# Side-chain swaps in a nanobody modelled against a dioxygenase ferredoxin

The target was the ferredoxin component of a benzene 1,2-dioxygenase system from Leptospiraceae, and the binder was a nanobody of 123 residues.

Target sequence: MSFRKLAKLSEIENGKVKVIETRYNRIGITSLDGNIYAFEDVCTHDGEAISEGELCGDVITCPRHEAQFSIKTGKALCMPAVENLPVYPVRIVDDSVEVDLED

Starting nanobody: QVQLQESGGGLVQAGSSLRLACAATGSTSNILNMGWYRQAPGKQRGMVAIIWRAGVTQYADSVKGRFTISRDNAKNTVYLQMNSLKPEDTATYYCHALKGPYDGYYNETEHYWGQGTQVTVSS

Predicted structure:
Amino acid sequence: MSFRKLAKLSEIENGKVKVIETRYNRIGITSLDGNIYAFEDVCTHDGEAISEGELCGDVITCPRHEAQFSIKTGKALCMPAVENLPVYPVRIVDDSVEVDLED
Amino acid sequence: QVQLQESGGGLVQAGSSLRLACAATGSTSNILNMGWYRQAPGKQRGMVAIIWRAGVTQYADSVKGRFTISRDNAKNTVYLQMNSLKPEDTATYYCHALKGPYDGYYNETEHYWGQGTQVTVSS
């Protein structure tokens, strides 16, 4: 378990994806219905950034091949996606968004 | 369990103000944020304003500058001051609370909703 501060709450807008690059990861963070979710910014179908895709509710759609994923669970929801999107535990400490990047 | 009770809705003319209140009772420890959501007929429920335990606030773009969320920590009550109301603000307004688990690993949260209060803004 390795929680790291990646953002402040004030940087996270509802329904929008904030992208945070770390040494080893590219993390998308978004707020939905007052919850904060963190996921790997990668479409598991084609390897492109998923954060540029359309976010409708809790479903993000890959911009190139329309693979769809739940950002809450990471579950691949339709073809062509078959691998789930990596999602990460989040905690809120004061005004900081911390994400467990488990190494 | 958390119970949420809204009050303050009503019918007003465009340009008027209203103040909504939401009181939280029950097991209110570890509430991470509270806020207001609204739903007009035939539309999806949308976020209006959220206030986090640390005091950080978030607003929908459509209400920025007109609505203000605040909290009375001693009473576990949040308020929504709605100024310069427009007909498009007409909706059922729902209070919402997000309750987190005890400290540690947080991927499971609980959502609590009020019954809703109607705000109708006539032109």

The site considered here comprised a short helix (Leu9, Ser10), strand residues (Phe3, Ser31, Asn35, Ile36, Val90 to Ile92) and loops (Ile12 to Asn14, Asp33, Gly34, Asp94, Asp95). Numbering runs sequentially along each chain, without an antibody scheme.

All structures and effects on binding were computed, and none was measured. Each variant carried one swap in the nanobody and was compared with the reference, the best design up to that point. The first reference was the starting nanobody, which the model could not place reliably on the target.

Variant 1. Trp52 to Asn, in CDR2, was predicted to cost affinity. A large aromatic side chain became a small amide with little nonpolar surface to bury. Neither design had a dependable pose, so no contact could be blamed.

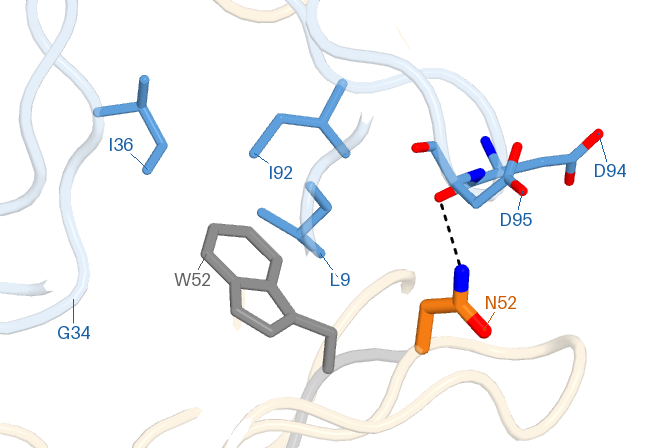
Trp52 to Asn with target Leu9, Gly34, Ile36 and Ile92; in all close-ups the old side chain is gray, the new one orange and the target's residues blue. Here and below, any dashes link polar atoms that lie close in one sampled model; the discussion ignores those that don't recur across predictions.

Variant 2. Trp52 to Leu was computed to be affinity-reducing. The placement stayed uncertain. Leucine kept the position hydrophobic but removed the flat ring system, which suggested that hydrophobicity alone was insufficient.

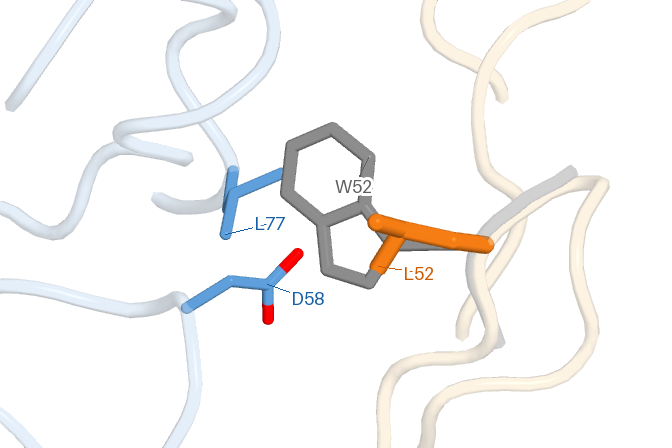
Trp52 to Leu with target Asp58 and Leu77, the old binder laid onto the new pose.

Variant 3. With Tyr105 to Phe, in CDR3, predicted affinity stayed about the same. The new ring lay against target Phe3, a natural aromatic pairing, where the tyrosine had had no assignable partner. This contact brought no clear advantage, and the swap was not kept.

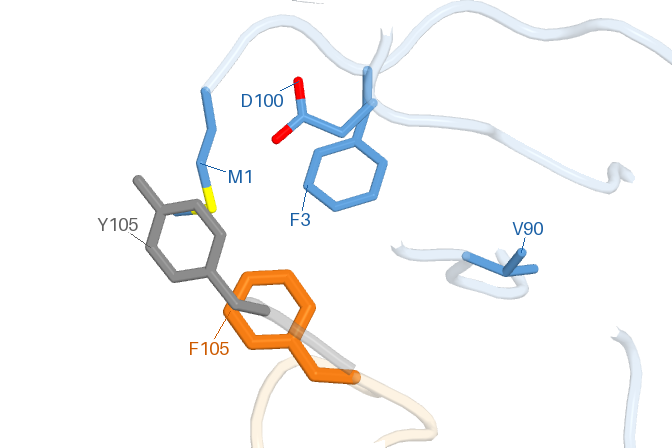
Tyr105 to Phe with target Met1, Phe3, Val90 and Asp100.

Variant 4. After Leu98 to Tyr, in CDR3, modelled binding moved downward. The phenol ring may have been harder to accommodate than the compact leucine, but the pose was too uncertain to show a clash.

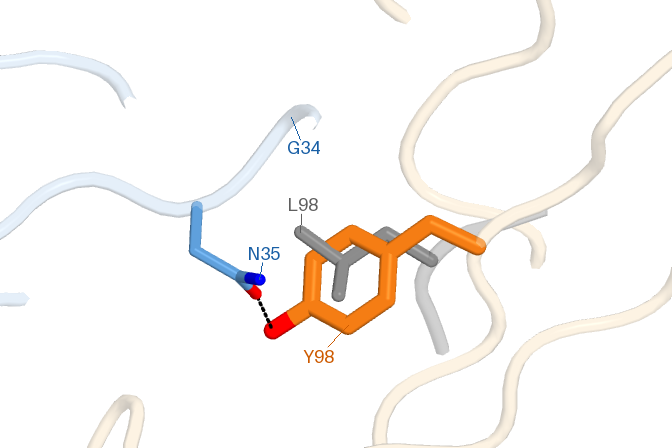
Leu98 to Tyr with target Gly34 and Asn35.

Variant 5. Trp52 to Met gave a binder expected to grip the target less firmly. No reliable pose emerged. Like asparagine and leucine, the flexible methionine was non-aromatic, hinting that a ring mattered here.

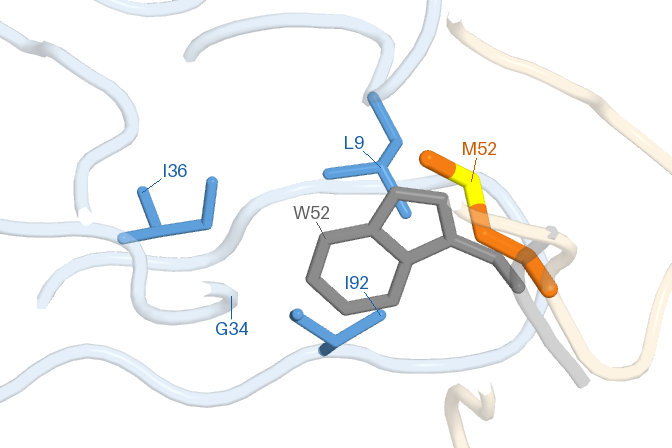
Trp52 to Met with target Leu9, Gly34, Ile36 and Ile92.

Variant 6. For Thr109 to Lys, in CDR3, the prediction was essentially no change in affinity. A long, positively charged side chain was tolerated in place of a small hydroxyl-bearing one, but it did not settle the pose and was set aside.

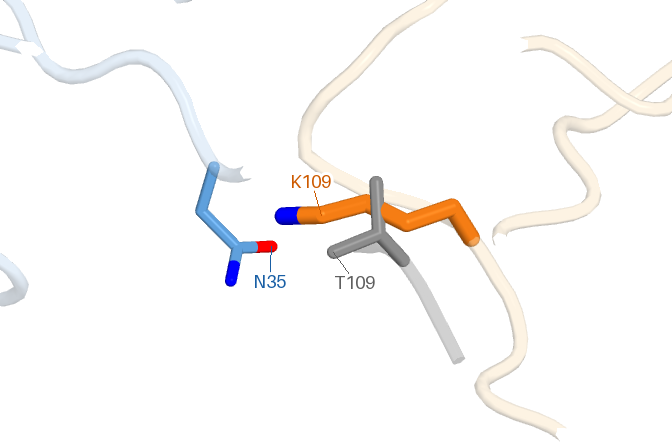
Thr109 to Lys with target Asn35.

Variant 7. Ile50 to Glu, in CDR2, was affinity-reducing in the model. A carboxylate is costly to bury and could have been unwelcome on an acidic target, although the unresolved pose left this a conjecture.

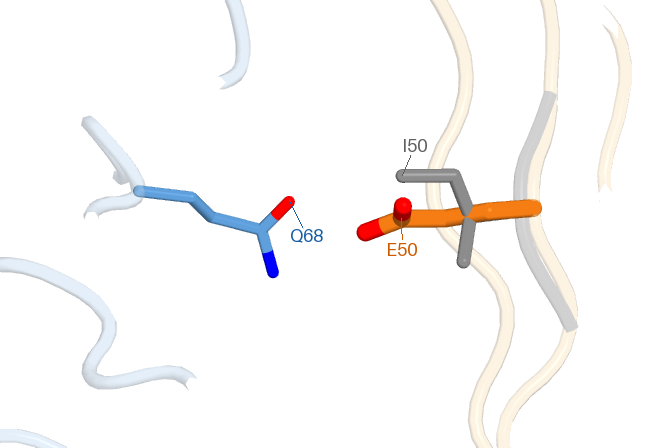
Ile50 to Glu with target Gln68, the old binder laid onto the new pose.

Variant 8. With Thr109 to Tyr, predicted affinity went down. Since lysine had been tolerated, the rigid bulk of the ring was a likelier cause than length alone. There were no trustworthy contacts to confirm this.

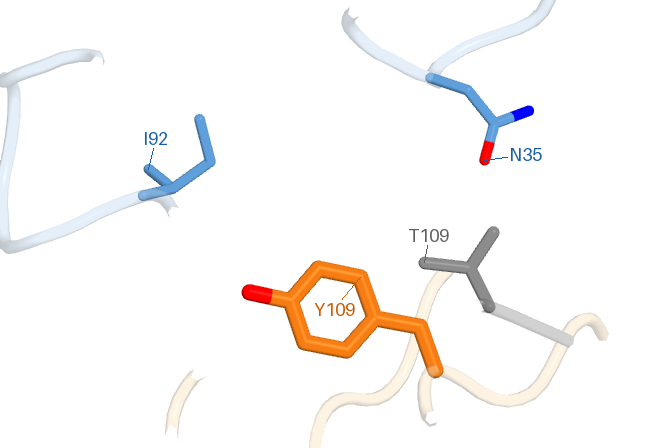
Thr109 to Tyr with target Asn35 and Ile92.

Variant 9. Leu98 to Lys shifted computed binding downward, again without a settled pose. Both a charged chain and a polar aromatic ring had now fared worse than leucine, suggesting a preference for its branched, nonpolar shape.

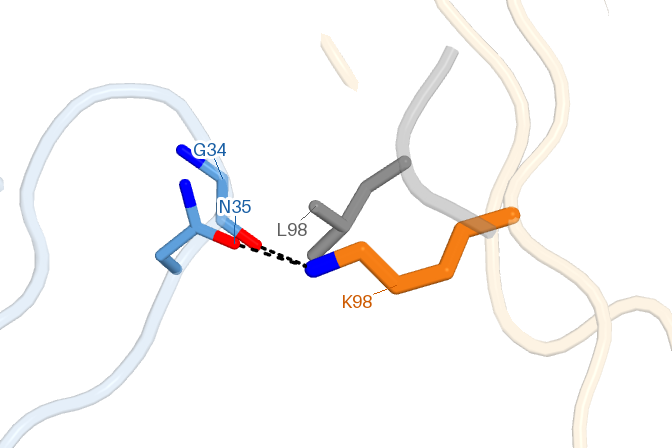
Leu98 to Lys with target Gly34 and Asn35.

Variant 10. Gly104 to Pro, in CDR3, yielded a binder with a weaker predicted grip. Proline restricts the backbone and removes its amide hydrogen, either of which could have hindered the loop. The uncertain placement could not distinguish these causes.

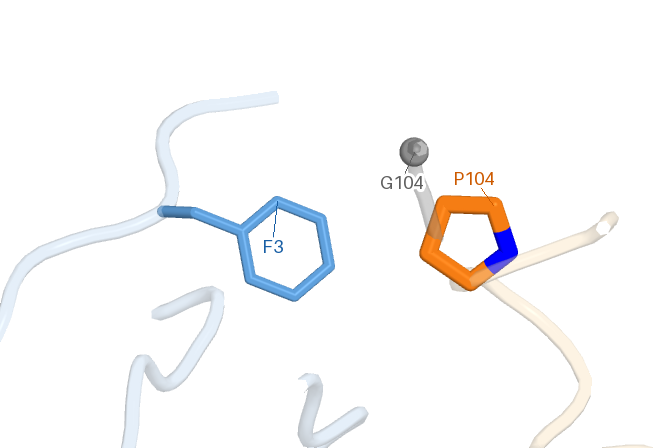
Gly104 to Pro with target Phe3, the old binder laid onto the new pose.

Variant 11. Tyr105 to His brought no appreciable change in predicted affinity. The smaller, more polar ring left the nanobody without a defined position on the target, and tyrosine was retained.

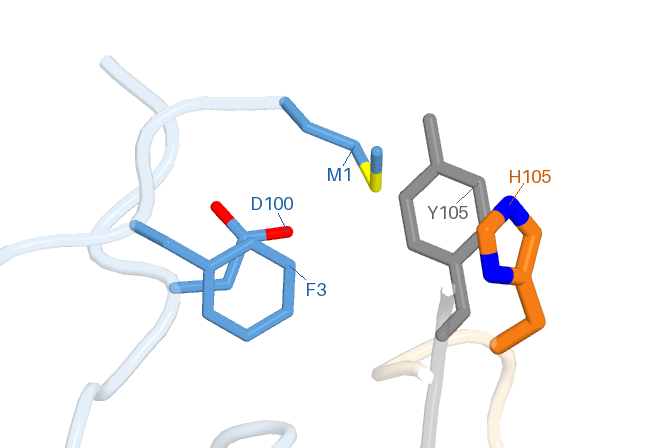
Tyr105 to His with target Met1, Phe3 and Asp100.

Variant 12. Val56 to Asn, in CDR2, was predicted to reduce affinity. Trading a nonpolar branch for an amide may have removed useful packing surface, though neither model was reliable enough to show it.

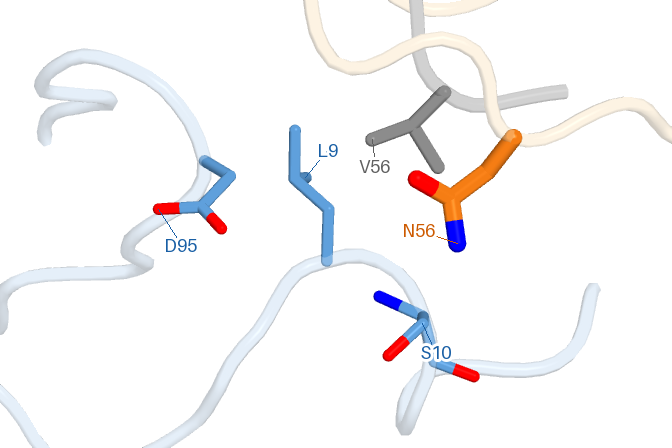
Val56 to Asn with target Leu9, Ser10 and Asp95.

Variant 13. With Tyr105 to Lys, expected affinity stayed roughly level and the pose remained unresolved. Phenylalanine, histidine and lysine had all matched tyrosine, so this side chain was probably not what limited the starting design.

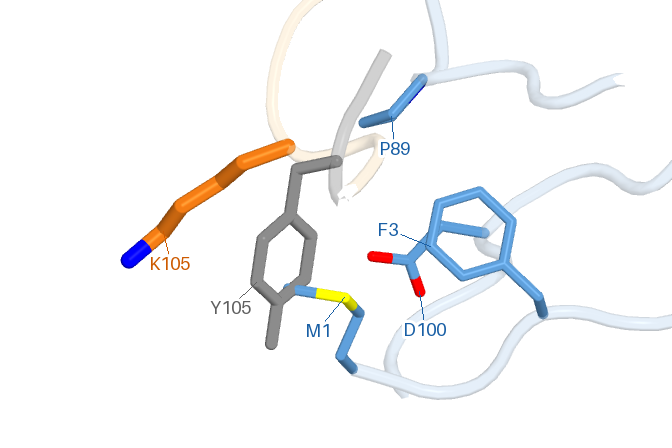
Tyr105 to Lys with target Met1, Phe3, Pro89 and Asp100.

Variant 14. After Asn33 to Ser, in CDR1, modelled binding declined. Serine remained polar but had a shorter reach and no amide. With both placements in doubt, no particular lost bond could be identified.

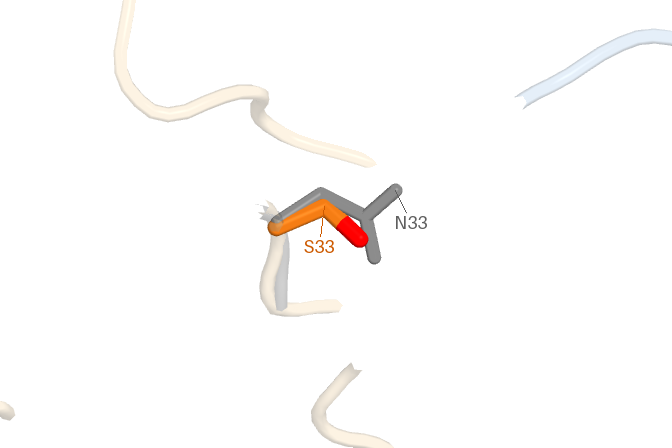
Asn33 to Ser, the old binder laid onto the new pose, with no target residue close enough to draw.

Variant 15. Asn33 to Ile produced a binder expected to hold the target less firmly, still with no dependable pose. Isoleucine is similar in size but has no hydrogen-bonding side chain. Together with the serine result, this pointed tentatively to the amide itself.

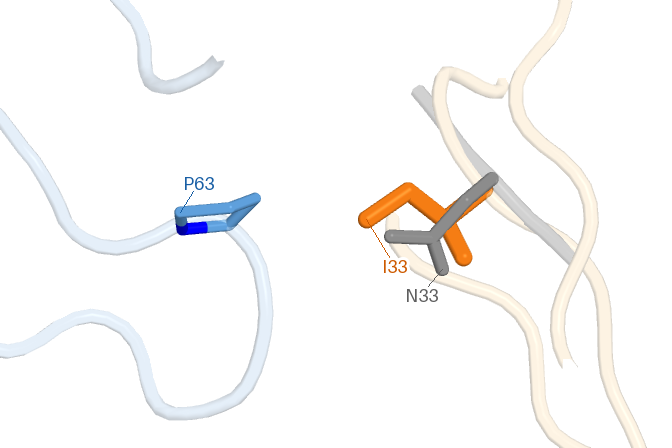
Asn33 to Ile with target Pro63, the old binder laid onto the new pose.

Variant 16. For Tyr106 to Thr, in CDR3, the prediction was a gain of affinity. Where the tyrosine design had no settled placement, Thr106 made defined contacts. Its backbone hydrogen-bonded to target Asn35 and to the backbone of target Val90, while its side chain formed a further hydrogen bond to the Val90 backbone and packed against target Ile92.

Threonine is short, favors extended conformations and carries its hydroxyl close to the main chain. It probably let CDR3 lie along the target's strand more closely than the bulky tyrosine allowed. This variant became the reference.

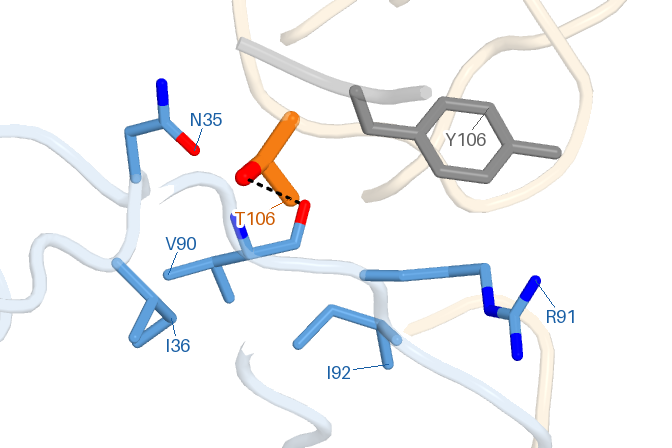
Tyr106 to Thr with target Asn35, Ile36, Val90, Arg91 and Ile92.

Variant 17. Trp52 to Phe, made with Thr106 in place, was computed to be affinity-enhancing. The tryptophan had rested on target Leu9, Ile36 and Ile92. Phenylalanine kept Leu9 and Ile92 and exchanged Ile36 for Gly34, and binder Leu98 also came to lie on Gly34. Three contacts were lost: the hydrogen bonds from binder Tyr37 and Gln58 to the backbones of target Gly34 and Leu9, respectively, and the packing of binder Val56 on target Asp95.

The smaller ring plausibly fitted this hydrophobic patch better while keeping the aromatic face that asparagine, leucine and methionine lacked, although those had been tried before Thr106 was introduced. The contacts alone did not explain why the gains outweighed the losses. The variant, carrying both swaps, became the reference.

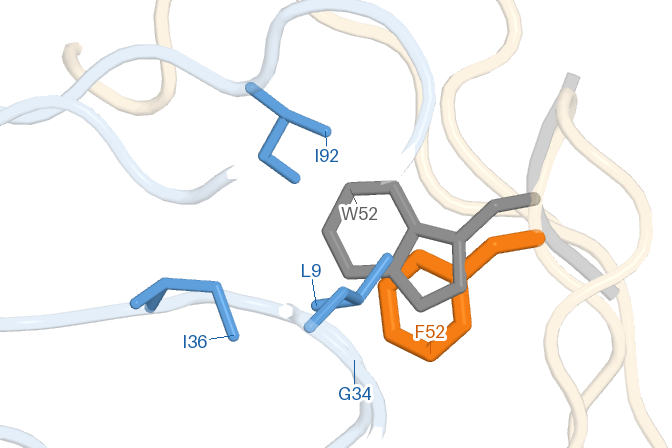
Trp52 to Phe with target Leu9, Gly34, Ile36 and Ile92.

Variant 18. With His96 to Asn, at the base of CDR3, predicted affinity went up. The histidine had only grazed target Asp33, and the asparagine made no persistent contact with the target. Binder His111, however, now packed against Asp33. The benefit therefore seemed indirect, with the smaller residue perhaps making room for His111. This swap was carried forward with the previous two.

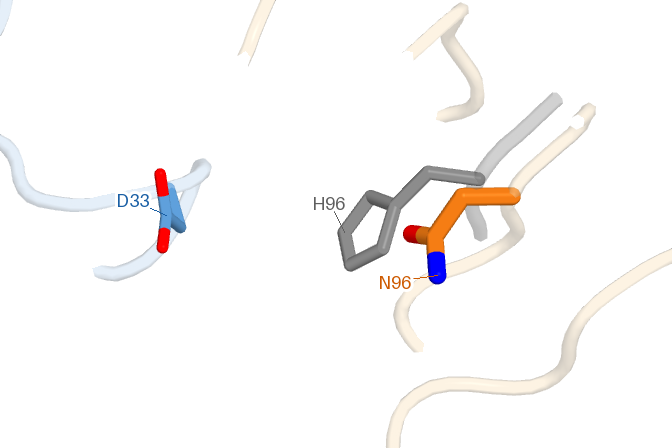
His96 to Asn with target Asp33.

Variant 19. After Leu98 to Ala, modelled binding moved downward. Leucine had covered target Gly34 and Asn35, whereas alanine held no steady contact. Binder Thr106 gained packing on target Ile36 but lost its backbone hydrogen bond to Asn35. Binder His111 left target Asp33 and hydrogen-bonded to Asn35, and binder Tyr105 lost its hydrogen bond to target Arg91.

Leucine thus appeared both to fill space and to keep the rest of CDR3 in position. Tyrosine and lysine had also fared worse, so shape and nonpolar character probably mattered as well as size. The swap was discarded.

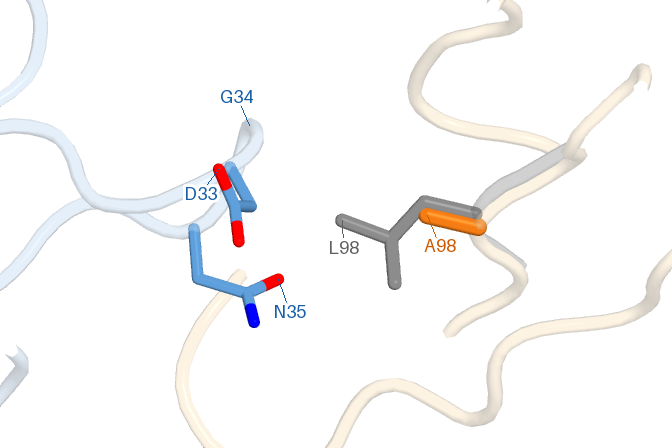
Leu98 to Ala with target Asp33, Gly34 and Asn35.

The best design overall was variant 18, which combined Tyr106 to Thr, Trp52 to Phe and His96 to Asn. Its predicted binding was far better than that of the starting nanobody, and its interface was modelled with confidence.

Final nanobody: QVQLQESGGGLVQAGSSLRLACAATGSTSNILNMGWYRQAPGKQRGMVAIIFRAGVTQYADSVKGRFTISRDNAKNTVYLQMNSLKPEDTATYYCNALKGPYDGYTNETEHYWGQGTQVTVSS

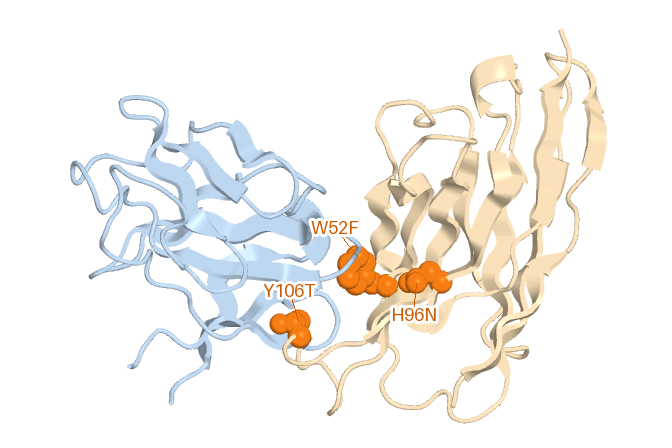
The whole final complex, with the target pale blue, the binder pale orange and the side chains that differ from the start shown as orange spheres.

On this target, the predictions favored a CDR3 running closely along the strand from Val90 to Ile92. Binder Gly104 and Thr106 paired with the backbones of target Ile92 and Val90, respectively, and the short, hydroxyl-bearing threonine served better than tyrosine. Between them, Tyr105 lay against target Phe3 and Arg91 and hydrogen-bonded to the latter, though this position had tolerated varied side chains in the starting design. Binder Thr109 added a hydrogen bond to target Asn35.

The predictions also favored nonpolar side chains of moderate size: a single aromatic ring at binder position 52 over target Leu9, Gly34 and Ile92, leucine at 98 over Gly34 and Asn35, and valine at 56 against Leu9 and Ser10. Around the target's Asp33 and Gly34, binder Tyr37 and the amide of binder Asn33 hydrogen-bonded to the backbone, while Ile50 and His111 packed on Asp33, with asparagine preferred to histidine at 96. Binder Met47, Ala54 and Gln58 completed the interface but were never varied.

The predictions disfavored non-aromatic residues at 52, smaller, charged or aromatic replacements for Leu98, proline at 104, tyrosine at 109, glutamate at 50, asparagine at 56 and loss of the amide at 33. Apart from Leu98 to Ala, these were all tested before the nanobody had a settled pose, so they are less certain guides to the final interface.